An arginine projecting from a strand of the target, a bacterial HicA-family addiction module toxin, was the most distinctive residue of the site, placing a positive charge next to exposed hydrophobic side chains. A 120-residue nanobody directed at this surface was modified through successive mutants. All structures and effects on binding were computed, and none was measured.

Target sequence: MGRVGPLSSKEIELILTSKGFSLARQKGSHRVFRNNNGNIVVVPQSKSIPPGTIASIIRQSNLPRSLFESPQP

Starting nanobody: QVQLQESGGGSVQAGGSLRLSCVASGSTSDIVFMDWYRQAPGKQRELVAGIDTDGTAIYGDFVKGRFTISRDNAKNTVYLQMDSLKPEDTAVYYCAAYELSDDGYIRTYWGHGTQVTVSS

Backbone model:
């Protein structure tokens, strides 16, 4: 049902922070988030992050894919 | 390239203290943070502590104030002060360093590890 569609970096970062990640570092257009389990997620700063990049973020975060899914019309 | 060398491991009685050091050498200017991990036999590697270049630290949940990570930027060295050691802390302790490229790729470097043994 849910599809990983484009999300903004702001939307992705809100999901990450709601699930225990904190901003650890920023370099250029990339922000690095970490949790206390050692997961590291790099979020490029963009108004629209493509699904392939979001899939990589999901893998890095070890969070459920459903948190990043949107309802299909 | 970055090379990491751990030192300071050894054997200690429960309740004792050790200080681990990790020296980074090579092309270190793009390292964004450095961590200590540990791995006991038959267990998964777990985060002990991490520190970024401005000195902000994170700790694994099991640390509970017993360990303190610190950094000396002039020496490219990170320390782990381990106090109130328990037999459960027995493990190989690894230093890790994380390089962030301009295109957003994280490269991870690992040291060879240093053994910590805590006897009861």
């Amino acid at each position: 049902m849910g599809r990983v569609g484009p999300l903004s970096s702001k939307e992705i970062e809100l999901i990450l922070t709601s699930k225990g990640f904190s901003l650890a570092r920023q370099k250029g257009s990339h922000r690095v988030f970490r949790n206390n389990n050692g997961n590291i997620v790099v979020v490029p700063q963009s108004k629209s992050i493509p699904p392939g990049t979001i899939a990589s973020i999901i893998r890095q975060s070890n969070l459920p894919r459903s948190l990043f899914e949107s309802p299909q019309p | 390239q970055v090379q990491l060398q751990e030192s300071g491991g050894g054997s200690v009685q429960a309740g004792g203290s050790l200080r681990l050091s990790c020296v980074a050498s090579g092309s270190t200017s793009d390292i964004v943070f450095m961590d200590w991990y540990r791995q006991a036999p038959g267990k998964q590697r777990e985060l002990v502590a991490g520190i970024d270049t401005d000195g902000t630290a994170i700790y694994g949940d099991f640390v509970k104030g017993r360990f303190t990570i610190s950094r000396d930027n002039a020496k490219n060295t990170v320390y782990l002060q381990m106090d109130s050691l328990k037999p459960e802390d027995t493990a190989v302790y690894y230093c890790a360093a994380y390089e962030l490229s301009d295109d957003g790729y994280i490269r991870t470097y690992w040291g060879h590890g240093t053994q910590v043994t805590v006897s009861s």

Residues were numbered sequentially along each chain, without an antibody numbering scheme. In the starting model, that arginine, target R34, formed a salt bridge with binder D35 and lay against binder F33 and I58. F33 also covered target V32 and I40, while binder Y98 and I106 met target I40 and V42, respectively. Target K27 paired with binder D30 and D102, target R25 contacted binder V32 and T53, and the binder's framework residues Y37 and L47 met the target's N36–G38 loop. Each mutant was compared with the parent, the best design up to that point. All mutations were in the binder.

The CDR1 mutation D35E caused a large decrease in predicted affinity. The salt bridge from D35 to target R34 could not be assessed with glutamate, because the mutant yielded no reliable binding mode. Since the charge was conserved, the additional methylene probably made the side chain too long for this pairing.

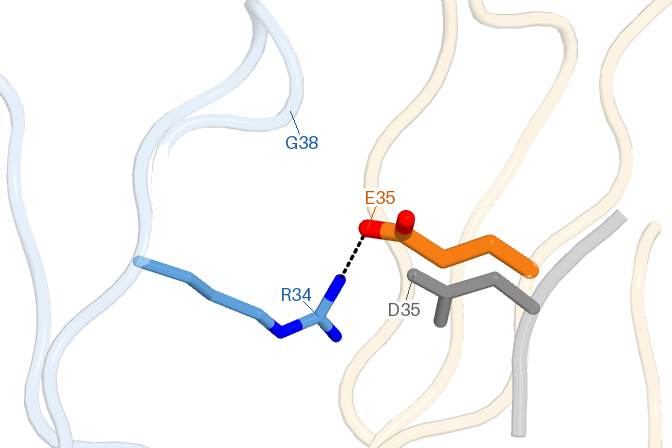
D35E beside target R34 and G38, with the old side chain in gray, the new one in orange and target residues in blue. In every panel, a dashed line is a polar contact in that particular model; the discussion ignores those that don't recur across predictions.

The same substitution in CDR3, D102E, was predicted to be neutral. D102 had formed a salt bridge with target K27, whereas E102 only grazed K27 and H30. This ion pair appeared dispensable, perhaps because binder D30 also supplied a negative charge to the lysine.

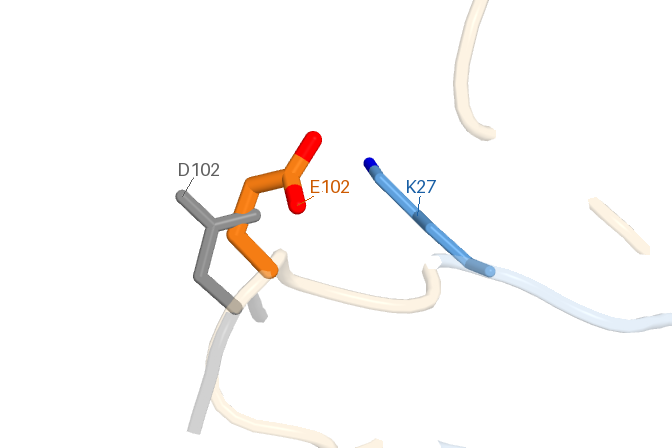
D102E shown with target K27.

D35S was expected to be a much weaker binder than the parent. Serine removed the charge that had paired with target R34, and again the nanobody could not be placed with confidence. Together with the glutamate result, this suggested that position 35 needed both the charge and the reach of aspartate.

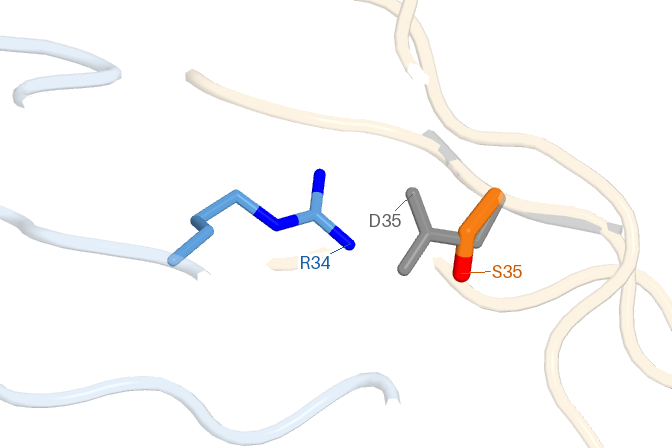
D35S laid onto the parent's pose, with target R34.

Predicted affinity decreased with D52F in CDR2. The aspartate had made only marginal contact with target A24, while the phenylalanine rested against both A24 and R34. However, neighboring binder T53 lost its hydrogen bond to target R25, so the ring seemed to gain contact at the expense of the loop's existing fit.

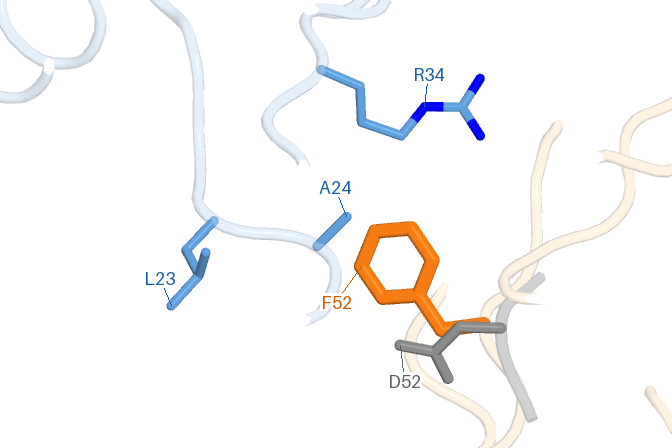
D52F with target L23, A24 and R34.

A mutant combining D52T, L100Y and D103P was predicted to be deleterious. In the parent, binder L100 lay along target K27 and hydrogen-bonded to it through the backbone, while binder D52 and D103 skimmed target A24 and H30, respectively. No dependable model of the mutant complex emerged, and the decrease could not be assigned to any one mutation.

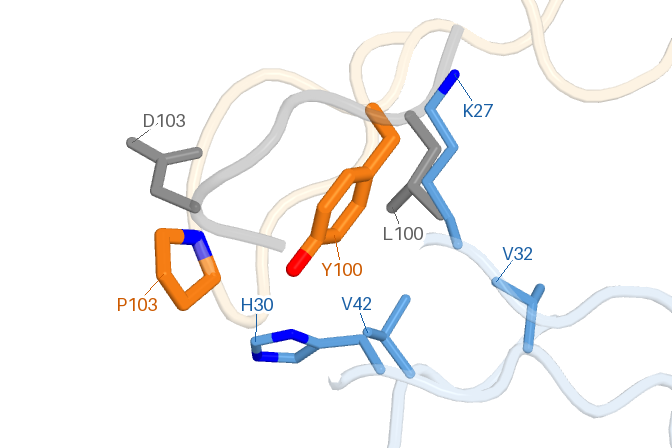
L100Y and D103P with target K27, H30, V32 and V42.

V32I in CDR1 increased predicted affinity. The binder's valine had contacted target R25, and isoleucine kept that contact while also reaching the target's own V32. The extra methylene probably extended the hydrophobic contact without sacrificing the branched shape of the side chain. This mutant became the parent.

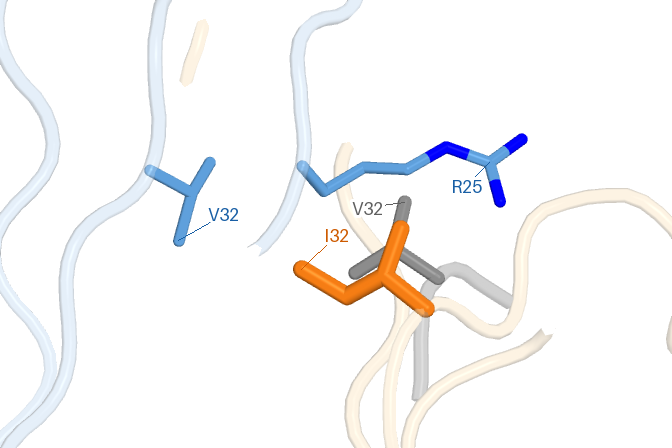
Binder V32I with target R25 and V32.

On the new parent, D52F was again predicted to be deleterious. The ring once more replaced a glancing contact at target A24 with packing against A24 and R34. This time binder F33 lost contact with target V32 and with A24, which it also reached in this parent. In both backgrounds, the added bulk apparently disturbed a neighbor.

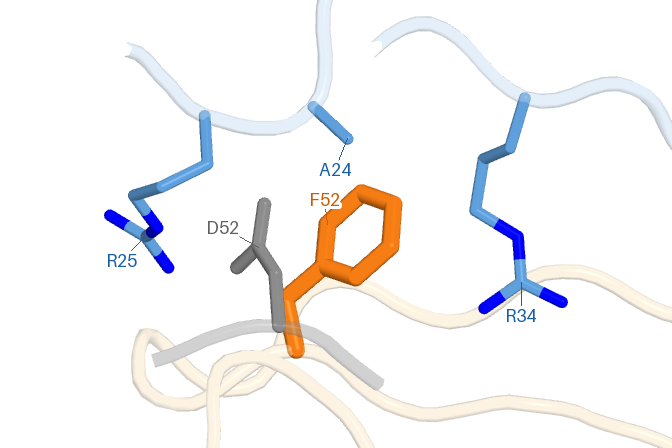
D52F in the I32 background, with target A24, R25 and R34.

Predicted affinity fell sharply with F33R in CDR1. The phenylalanine had spanned target A24, V32, R34 and I40, and its replacement left no credible bound pose. Arginine presumably suited this position poorly because it put a positive charge on a largely nonpolar patch, next to the positive charge of R34.

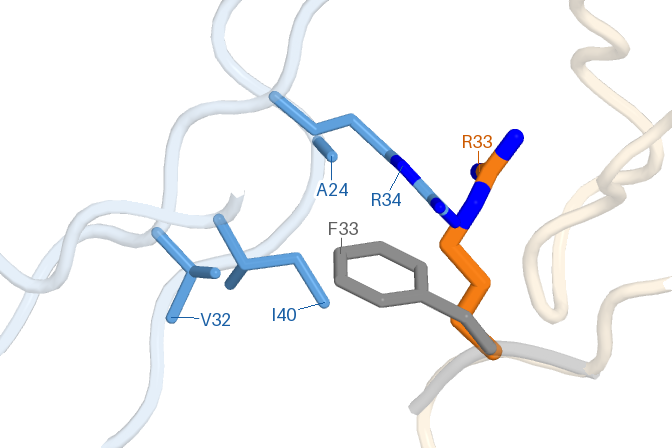
F33R laid onto the parent's pose, with target A24, V32, R34 and I40.

The D52W mutant was expected to be a weaker binder. Where aspartate had scarcely reached target A24, tryptophan hydrogen-bonded to its backbone and lay against A24 and R34. Meanwhile, binder F33 separated from target V32, and binder L47 from target N36 and G38. As with phenylalanine, the local gains seemed insufficient to offset the disruption elsewhere.

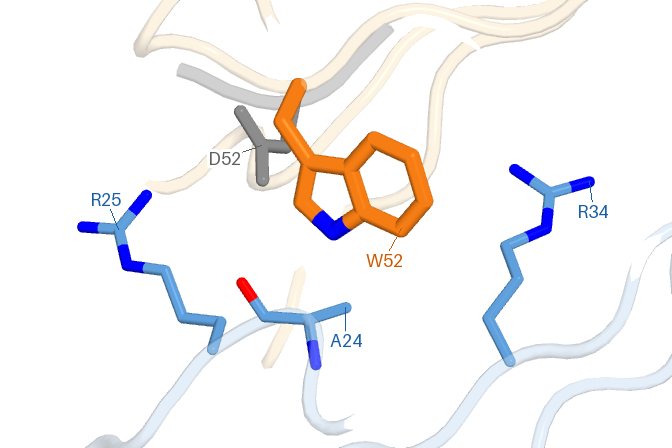
D52W with target A24, R25 and R34.

Introducing I58T, Y98F and L100F together decreased predicted affinity. In CDR2, T58 exchanged the isoleucine's packing against target R34 for a hydrogen bond, and in CDR3, F98 still contacted target I40. F100 met target K27, H30 and V42 but lacked the leucine's backbone hydrogen bond to K27 and its contact with target V32.

The nanobody also shifted on the target. Binder D35 gained packing against R34, binder Y37 replaced L47 against target N37 and G38, and the salt bridge from binder D30 to K27 broke. The individual contributions of the mutations were not resolved.

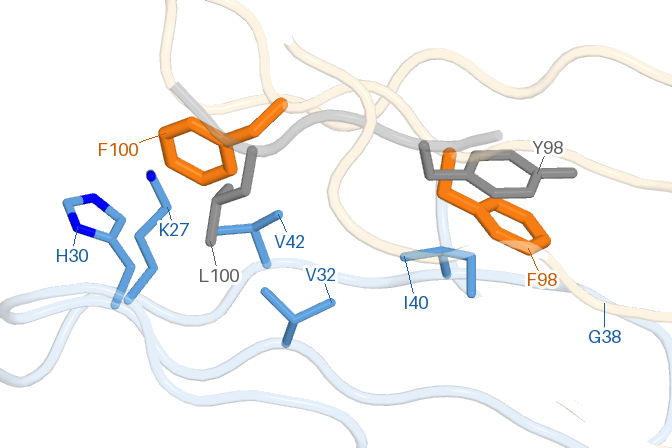
L100F and Y98F with target K27, H30, V32, G38, I40 and V42.

L100D alone was predicted to be deleterious. Aspartate retained the backbone hydrogen bond and the packing at target K27, and it added a hydrogen bond to target H30. It gave up the leucine's contact with target V32, however, and binder L47 lost contact with target G38. Even beside a lysine, a carboxylate appeared to be a poor exchange for leucine's nonpolar surface.

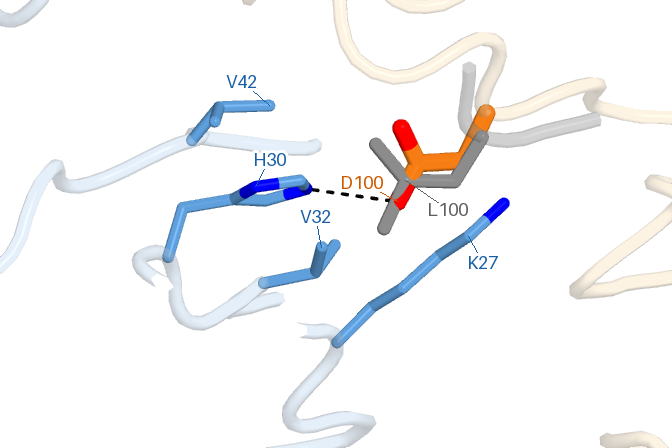
L100D with target K27, H30, V32 and V42.

I106L in CDR3 was predicted to be beneficial. Both isomers lay against target I40 and V42, but in the mutant binder L100 traded contact with target V32 for V42, and binder L47 no longer met target N37. Moving the branch point may have let CDR3 settle better on the hydrophobic patch, although the contacts did not clearly explain the gain. The mutation was carried forward.

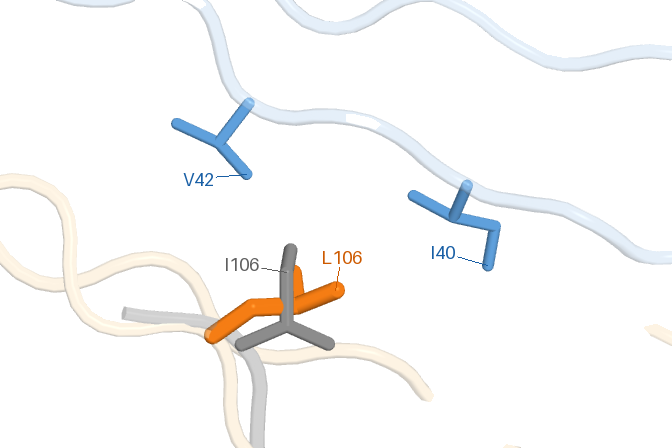
I106L with target I40 and V42.

Shortening the same side chain with L106V lowered predicted affinity. Valine made only faint contact with target I40 and V42, against which leucine had packed. Binder L100 also lost V42, while binder L47 regained target N37. The order of leucine, isoleucine and valine suggested that both reach and branching mattered here.

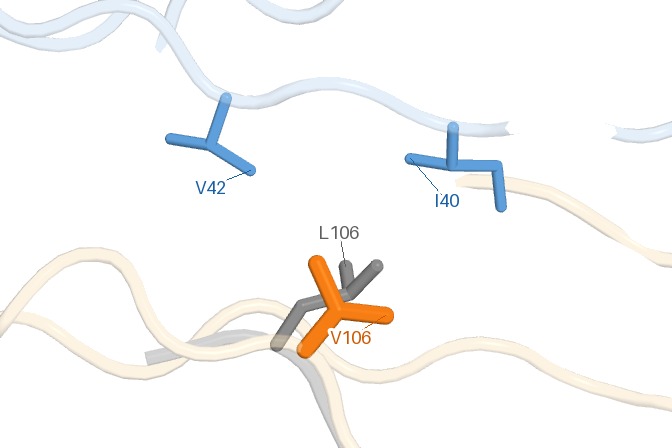
L106V with target I40 and V42.

G104L, also in CDR3, was expected to give a weaker binder. The glycine had been at the margin of target H30 and V42. Leucine packed against H30 and binder L47 recovered target N37, but binder L106 lost V42. The new side chain may have crowded the loop or restricted a backbone conformation available to glycine.

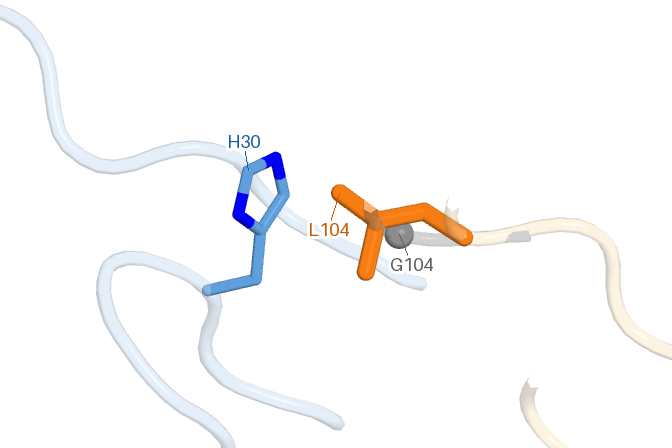
G104L with target H30.

Predicted affinity was essentially unchanged by D30N in CDR1. The salt bridge to target K27 became a hydrogen bond, and binder L47 picked up contact with target N37. A neutral polar partner seemed adequate here, possibly because binder D102 remained near the lysine. The parent, with D30, was retained.

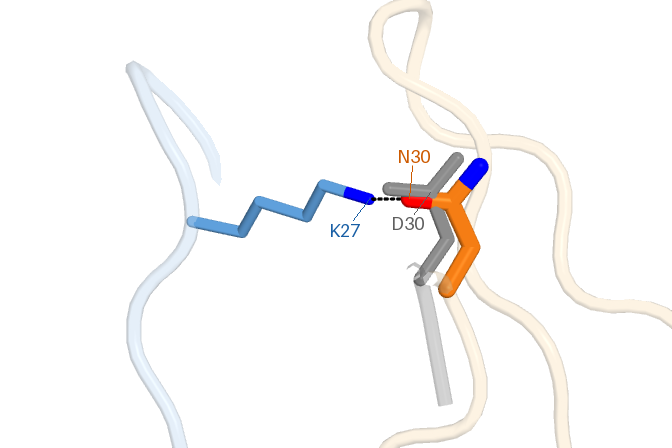
D30N with target K27.

The combination of I32F, D54G and D102P was predicted to be strongly deleterious. Binder F32 added target A24 to the isoleucine's contacts with target R25 and V32. Neither G54 nor P102 engaged the target consistently, which removed a slight contact with R25 and a salt bridge with K27, respectively.

Binder F33 also lost target V32 and I40, and binder T53 lost its hydrogen bond to R25. New contacts from binder L47 to target N37 and from binder L100 to target V32 evidently did not compensate. Crowding of F33 by the adjacent ring was plausible, but no single mutant tested it.

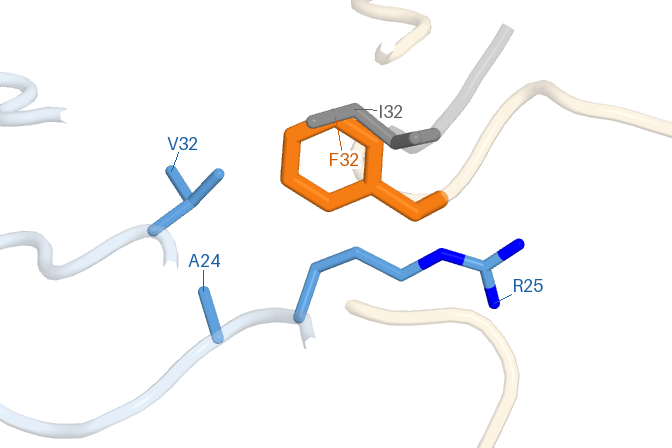
I32F with target A24, R25 and V32.

With D52N, Y98H and D103A together, predicted affinity increased. Binder N52 formed a hydrogen bond to the backbone of target A24, which aspartate had only brushed. H98 preserved the tyrosine's packing on target I40, and A103, like the aspartate before it, remained at the edge of target H30. Binder L47 regained target N37, while binder L106 lost V42.

Asparagine can donate a hydrogen bond without the bulk of tryptophan, and removing two acidic side chains may have reduced the cost of desolvation. Neither explanation was isolated, so the gain belonged to the set as a whole. All three mutations were kept.

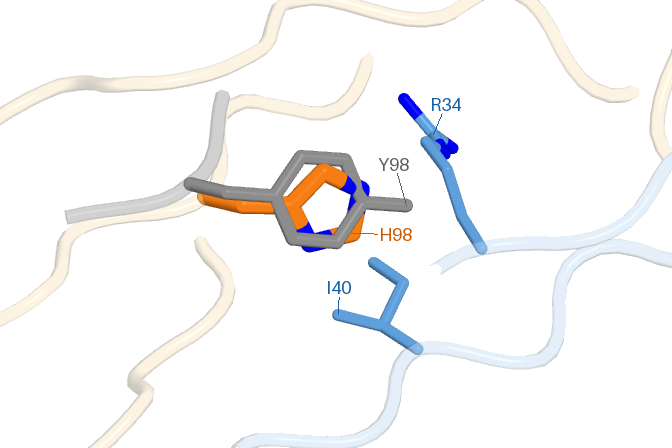
Y98H with target R34 and I40.

This last mutant was the best design overall, differing from the starting nanobody by V32I, D52N, Y98H, D103A and I106L. It was expected to be a much stronger binder than the starting design, although its modelled interface carried only moderate confidence.

Final nanobody: QVQLQESGGGSVQAGGSLRLSCVASGSTSDIIFMDWYRQAPGKQRELVAGINTDGTAIYGDFVKGRFTISRDNAKNTVYLQMDSLKPEDTAVYYCAAHELSDAGYLRTYWGHGTQVTVSS

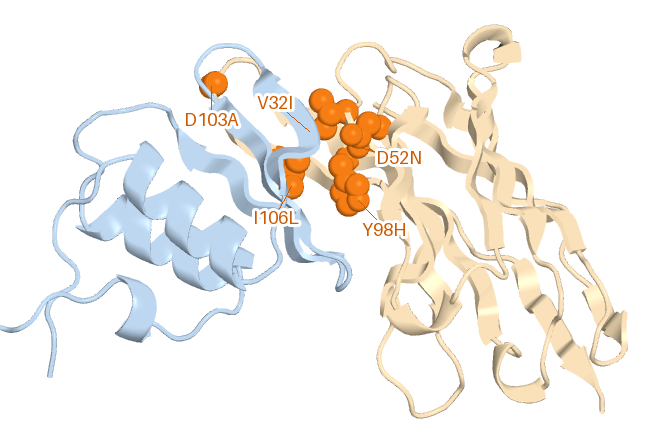
The final complex, with the target in pale blue, the binder in pale orange and side chains that differ from the start as orange spheres.

Overall, the predictions favored aspartate at binder position 35, paired with target R34, and phenylalanine at 33, covering target A24, V32 and I40 beside that arginine. Around these positions they favored well-fitted aliphatic side chains: isoleucine at 32 against target R25 and V32, leucine at 100 along target K27, and leucine at 106 against target I40. A compact hydrogen-bond donor at 52 and histidine at 98 suited the site, though only as part of a combination. The acidic partners of target K27 were more forgiving, since D30 and D102 each tolerated a conservative replacement.

The predictions argued against lengthening or neutralizing D35, introducing arginine at 33 or aspartate at 100, shortening the side chain at 106, and adding bulk at 52 or 104. Larger side chains that made new contacts while displacing their neighbors were repeatedly expected to weaken binding.